The target is a bacterial protein containing a 4Fe-4S ferredoxin-type domain. The site is a patch of strands and neighbouring loops that mixes hydrophobic and charged side chains, and the binder is a nanobody.

Target sequence: MQLKMPWIDRALCKRELDCKAALNCKKKAFHVQPASMDEPGLAAEFPLIDLEECKRCGDCEKACANHAVKMI

Starting nanobody: EVQLVESGGGVVQPGGSLRLSCAASGSIRSTDSLAWYRQAPGKQRELVALIVLESHIYSADSVKGRFTISRVNAKDTVYLQMNSLRPEDTALYYCYMERYRHFILYQYWGQGTLVTVSS

In silico complex, binder last:
């Protein structure tokens, strides 16, 4: 059985500073980037996922209100 | 800088097949993420199929079992084999690549190739 990995569909991701996927990652593998200087309330870049820290639990997929995180 | 150019779109009857090609102007790396998106008139762009690290393949539920993404790195080309086509598959299909360099994410989009499924 192949373990799935998280992937961010960047067409759906809103780059929210309070990203629920990141907040619900117990291994802290899901990293919100620094705030944008041009877009209030948003990060300057899409979140990063550290696949070496990720335990492939899928909590991030369930937590993202924008449905941008997919376990693949 | 990478440029993506799609081809292979056209008009086909329901139940038919098409193979989309996406030529990359630079080398495709094994670590690049490659995908096909589509956008039907009046709808948001949606992910159709994705291949990551040459081993993780995803297809949207609406196309699962019918569409297959593949890549041939020696040709710098990504393919989408579309079988059992339905009218609801009618859309502009976009090739997409993302690449990390020095912890910065770079995104590349093609201009799209039109697929029309019409009886």
């Amino acid at each position: 059985m192949q373990l799935k990995m998280p992937w961010i569909d960047r067409a759906l991701c809103k780059r929210e500073l309070d990203c629920k996927a990141a907040l619900n990652c117990k291994k802290k593998a899901f990293h919100v980037q620094p705030a944008s200087m041009d877009e209030p309330g948003l990060a300057a870049e899409f979140p990063l996922i550290d696949l070496e820290e990720c335990k492939r639990c899928g909590d991030c997929e369930k937590a993202c209100a924008n449905h941008a995180v997919k376990m693949i | 800088e990478v440029q993506l150019v799609e081809s292979g779109g056209g008009v086909v009857q329901p139940g038919g097949s098409l193979r989309l090609s996406c030529a990359a102007s630079g080398s495709i790396r094994s670590t690049d993420s490659l995908a096909w998106y589509r956008q039907a008139p009046g709808k948001q762009r949606e992910l159709v199929a994705l291949i990551v690290l040459e081993s993780h393949i995803y297809s949207a539920d609406s196309v699962k079992g019918r569409f297959t993404i593949s890549r041939v790195n020696a040709k710098d080309t990504v393919y989408l084999q579309m079988n059992s086509l339905r009218p609801e598959d009618t859309a502009l299909y976009y090739c997409y690549m993302e690449r990390y360099r020095h912890f910065i994410l770079y995104q590349y989009w093609g201009q799209g190739t039109l697929v029309t499924v019409s009886s």

All structures and outcomes here come from a structural model, so they are plausible predictions that no experiment has checked. Residues are numbered sequentially along each chain, without an antibody scheme.

At the start, the binder's CDR2 residues L50, V52, H56 and Y58 cover target strand residues M5, W7, K70 and I72. In CDR3, E98 forms a salt bridge with target R10, while framework Y37 hydrogen-bonds to target D9. Each trial edits the incumbent, the best design so far.

Trial 1 makes L50->Y and Y100->L, and the modelled interface deteriorates sharply. L50 had rested on target W7 and I72, and Y100 had hydrogen-bonded to target R10. The edited binder cannot be placed reliably, leaving no new contacts to interpret.

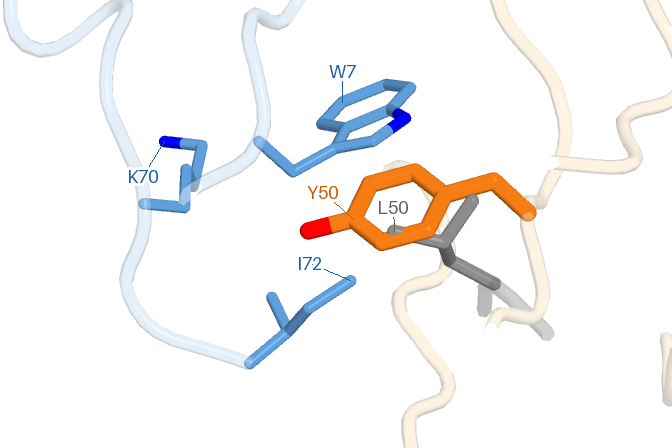
L50->Y beside target W7, K70 and I72, with the old side chain gray, the new one orange and target residues blue. The close-ups each come from a single predicted structure, whose polar contacts are dashed; the description keeps to bonds found in a majority of the models.

Trial 2 pairs L53->G with Q107->E, and predicted affinity is essentially unchanged. Both are peripheral: CDR2 position 53 gives up a glancing touch on target M5, and CDR3 position 107 only grazes target R10 and F46 either way. The starting design stays.

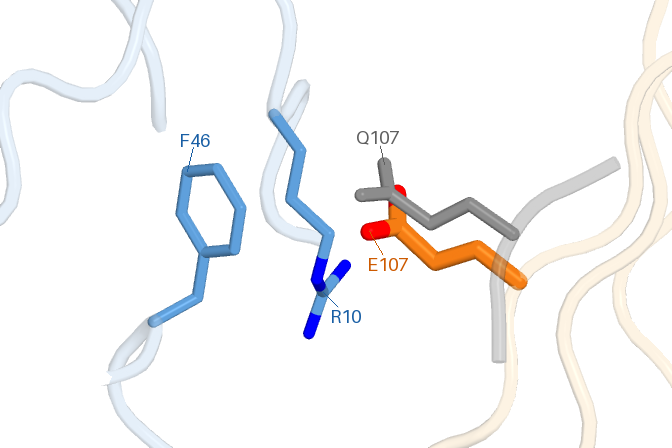
Q107->E near target R10 and F46.

In trial 3, S33->V with S55->H is computed to be unfavorable. The CDR1 valine sits more closely on target W7, but H55 rests against target Q2 without serine's backbone hydrogen bond. Binder V52 also leaves target M5 and I72, which may add to the cost.

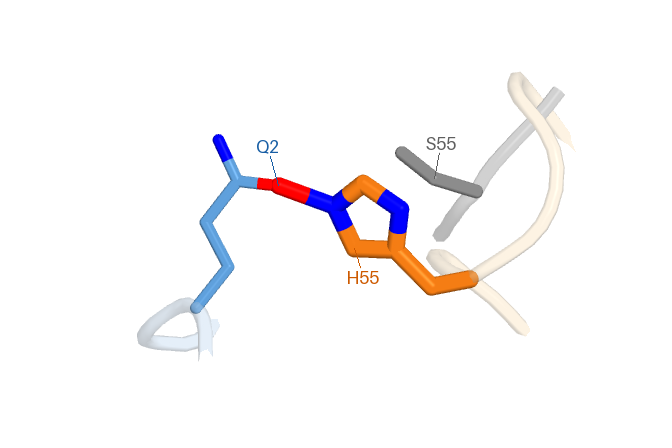
S55->H beside target Q2.

Trial 4 brings H56->I and Y100->E, and predicted affinity increases. Isoleucine gives up a hydrogen bond to the backbone of target L3 but stays on target M5 and I72, suitable partners for a hydrocarbon side chain. E100 keeps contact with target L48 and loses tyrosine's hydrogen bond to R10. Its negative charge may suit the vicinity of that arginine, though neither edit can be credited alone. Both enter the incumbent.

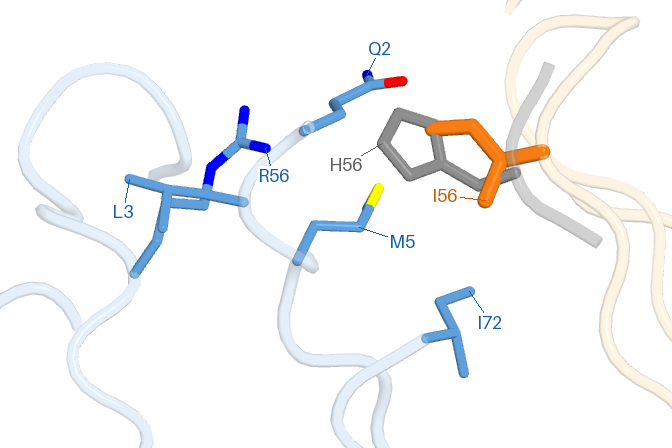
H56->I among target Q2, L3, M5 and I72.

Trial 5, Y58->H with F103->L, is predicted to be tolerated without gain, so neither is kept. The smaller ring at 58 holds target I72 but loses K70, while CDR3's L103 settles onto target L48. The two effects may cancel.

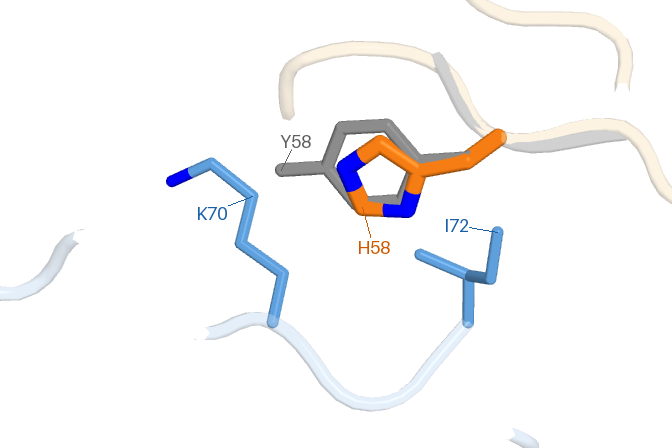
Y58->H beside target K70 and I72.

Trial 6 tries L50->I and Q107->E, which are predicted to be severely damaging. The old side chains met target W7 and I72, and target F46, respectively; the variant has no dependable binding geometry. Since Q107->E was tolerated in trial 2, leucine's shape may matter at 50, but the background has changed since then.

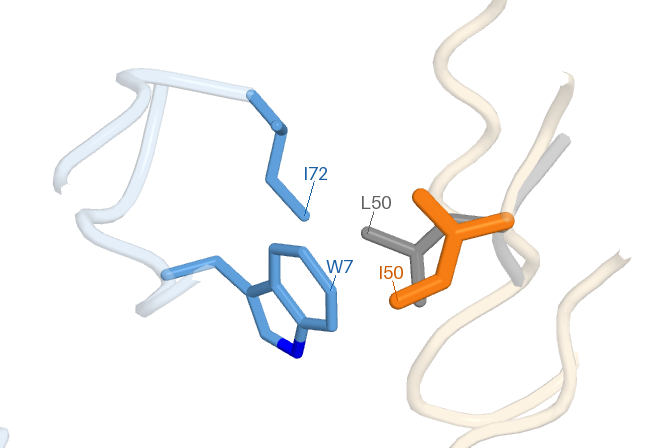
L50->I beside target W7 and I72.

With I56->H and Q107->D in trial 7, predicted affinity holds level. Histidine recovers its bond to the backbone of target L3, and D107 trades target F46 for a salt bridge with R10, while binder E100 leaves target L48. The new polar contacts bring no net benefit, and the incumbent stands.

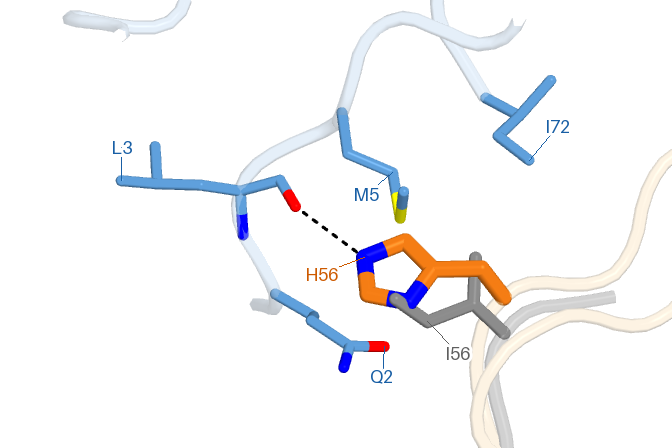
I56->H among target Q2, L3, M5 and I72.

Trial 8 combines V52->M and L105->Q, and predicted affinity decreases steeply. M52 reaches target W7 in place of I72. In CDR3, L105 had spanned target R10, F46 and L48, whereas glutamine retains only L48. A polar amide is probably a poor cover for that partly greasy surface.

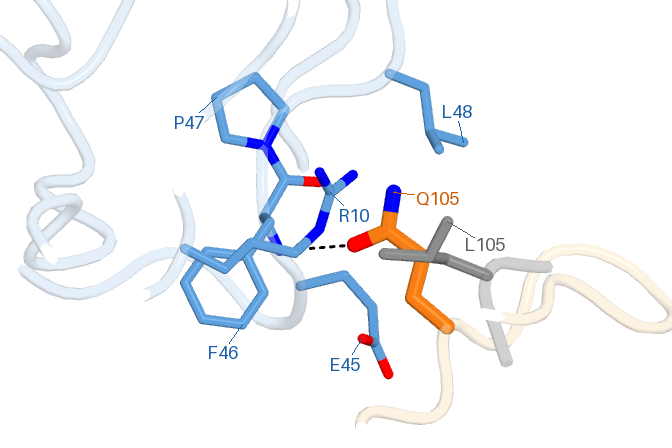
L105->Q near target R10, F46 and L48.

In trial 9, V52->T and E98->D make the modelled interface deteriorate. Threonine, valine's polar lookalike, keeps target M5 but loses I72. The shorter D98 preserves the salt bridge with target R10 yet no longer lies against W7 and R10, suggesting that reach matters alongside charge.

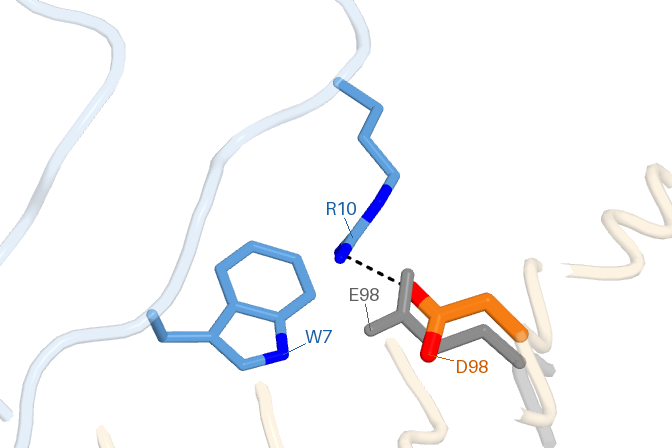
E98->D beside target W7 and R10.

Trial 10's edits, S33->Y and L50->M, are computed to be unfavorable. Methionine keeps leucine's partners, but tyrosine lacks the hydrogen bond that the incumbent's S33 makes to target W7. Binder V52 and I56 both lose target I72, perhaps because the added bulk displaces CDR2.

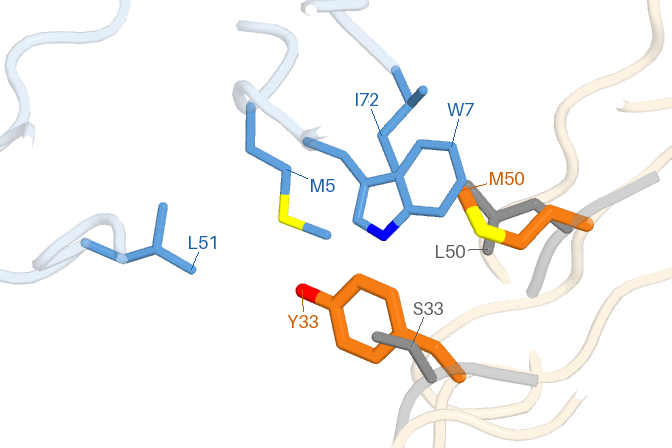
L50->M and S33->Y near target M5, W7 and I72.

Trial 11 introduces Y96->Q and F103->W, and the modelled interface deteriorates greatly. Tryptophan gains contact with target L48 and D50, while position 96 loses its light touch on target W7 and R10, and binder S33 loses its bond to W7. These changes hardly explain so large a drop; Y96 may help support CDR3.

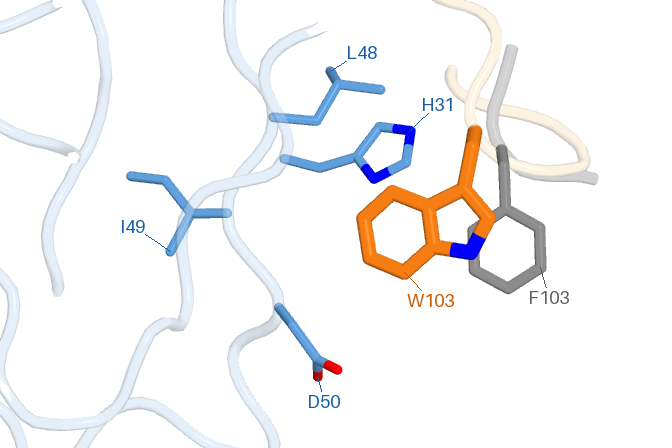
F103->W near target H31, L48 and D50.

Trial 12 applies E100->Y and Q107->E, a pair computed to be strongly unfavorable. Tyrosine still meets target L48, but E107 slips away from target F46, and the bond between binder S33 and target W7 disappears. The blame cannot be divided between the edits.

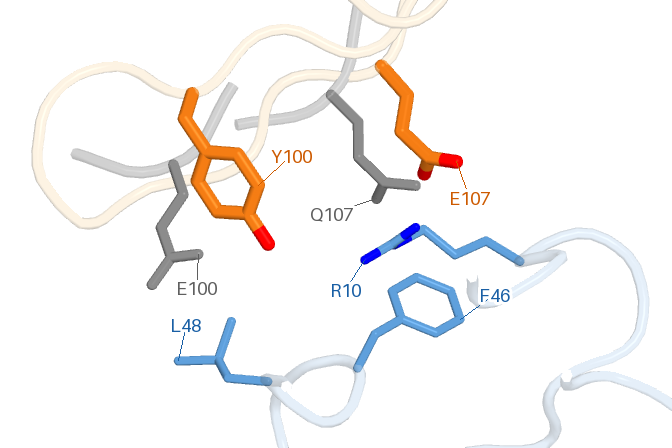
Q107->E and E100->Y near target R10, F46 and L48.

After E98->Y and L105->R in trial 13, predicted affinity decreases. Y98 replaces the salt bridge to target R10 with a hydrogen bond. R105 reaches target E45 and the backbone of F46, but surrenders leucine's snug fit against R10 and F46. Removing an acid and adding a base near a target arginine plausibly hurts.

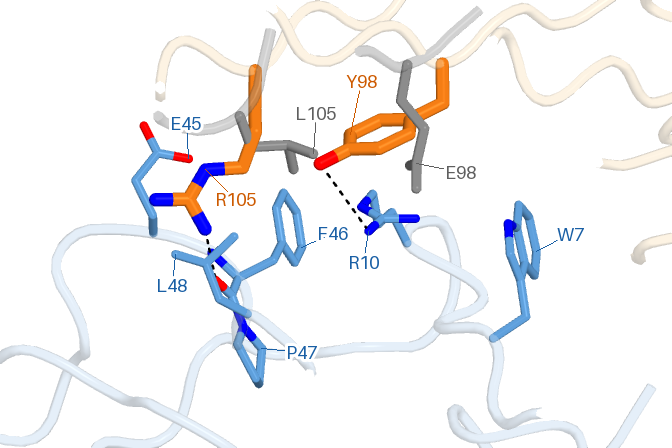
L105->R and E98->Y among target W7, R10, E45, F46 and L48.

Trial 14, S33->N with E100->Y, is predicted to be damaging. Asparagine only brushes target W7, where serine hydrogen-bonded, and Y100 loses target L48. Both returns to tyrosine have fared poorly, hinting that glutamate is preferred, although each came with another edit.

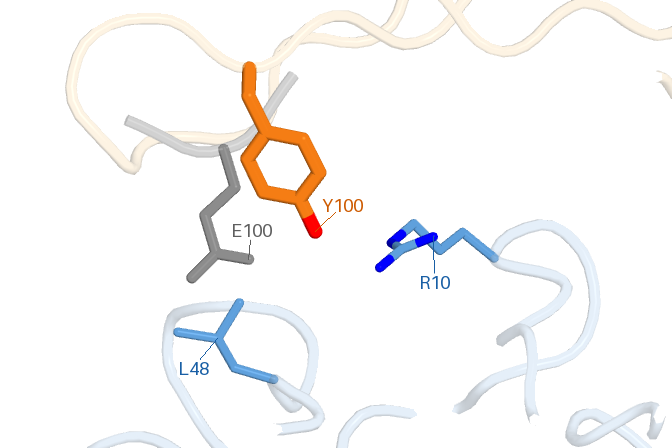
E100->Y near target R10 and L48.

Trial 15 makes Y58->W and F103->W, and the modelled interface improves. W58 offers a broader ring to the same target residues, K70 and I72. Where F103 skimmed target L48, W103 lies across H31, L48 and D50, and framework L47 also engages target W7 and D9. Wider coverage on both sides of the site is a likely reason. Both edits join the incumbent, and the result points to Y96->Q as the probable liability in trial 11.

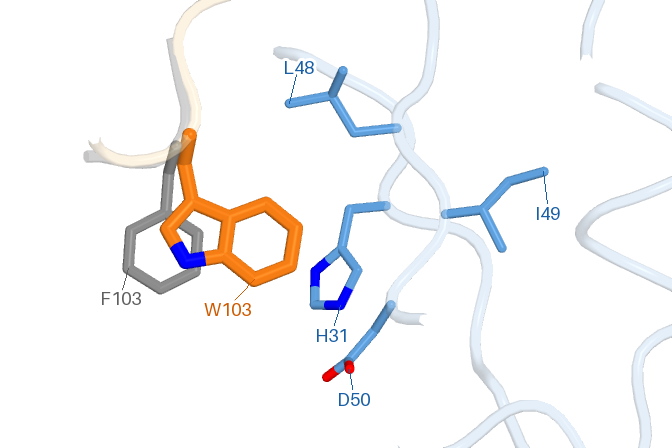
F103->W beside target H31, L48, I49 and D50.

In trial 16, L50->N with L105->Y is computed to be unfavorable. Polar asparagine scarcely reaches target W7 and I72, and Y105 keeps target R10 and L48 but loses F46. New contacts elsewhere, including binder I104 on target E45, apparently cannot replace the hydrophobic ones.

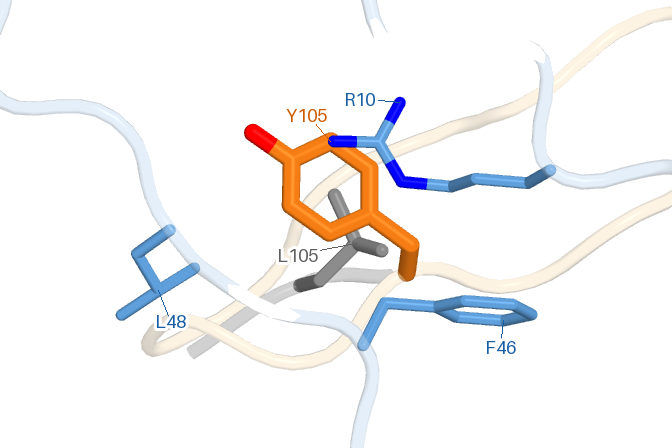
L105->Y near target R10, F46 and L48.

Trial 17 tests V52->L and W58->Q, and predicted affinity decreases. Leucine adds target W7 to valine's contacts, but binder S33 and Y96 stop resting on that ring, possibly through crowding. Glutamine has no aromatic face and loses target K70.

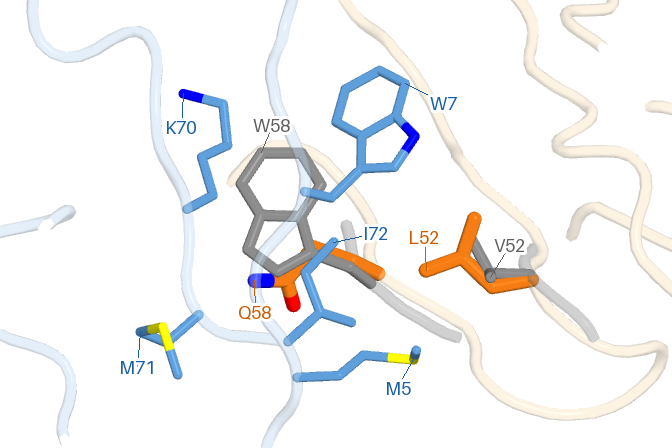
V52->L and W58->Q among target M5, W7, K70 and I72.

The best design overall comes from trial 15 and carries H56->I, Y58->W, Y100->E and F103->W. It is predicted to be far better than the start, with moderate confidence in its modelled interface.

Final nanobody: EVQLVESGGGVVQPGGSLRLSCAASGSIRSTDSLAWYRQAPGKQRELVALIVLESIIWSADSVKGRFTISRVNAKDTVYLQMNSLRPEDTALYYCYMERERHWILYQYWGQGTLVTVSS

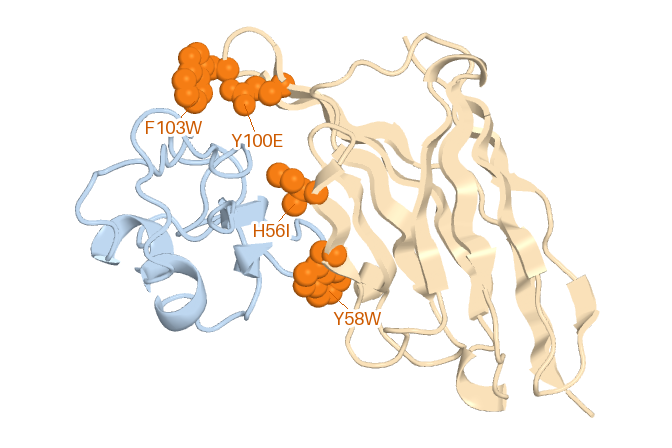
The final complex, with the target pale blue, the binder pale orange and side chains that differ from the start as orange spheres.

Because edits came in pairs, preferences at single positions are inferences. Over the target's strands, the predictions favor fitted hydrophobic cover: binder L50 on W7 and I72, V52 and I56 on M5 and I72, and a broad aromatic at 58 on K70 and I72. Histidine also appears acceptable at 56. Beside target W7, they favor keeping the binder's small, hydrogen-bonding S33 and aromatic Y96.

Over the target's loops, they favor binder E98 paired with R10, glutamate at 100 beside L48, tryptophan at 103 across H31, L48 and D50, and leucine at 105 spanning R10, F46 and L48. The changes to avoid are replacing L50 or V52 even conservatively, enlarging S33, shortening or neutralizing E98, and trading L105's hydrophobic contacts for polar ones.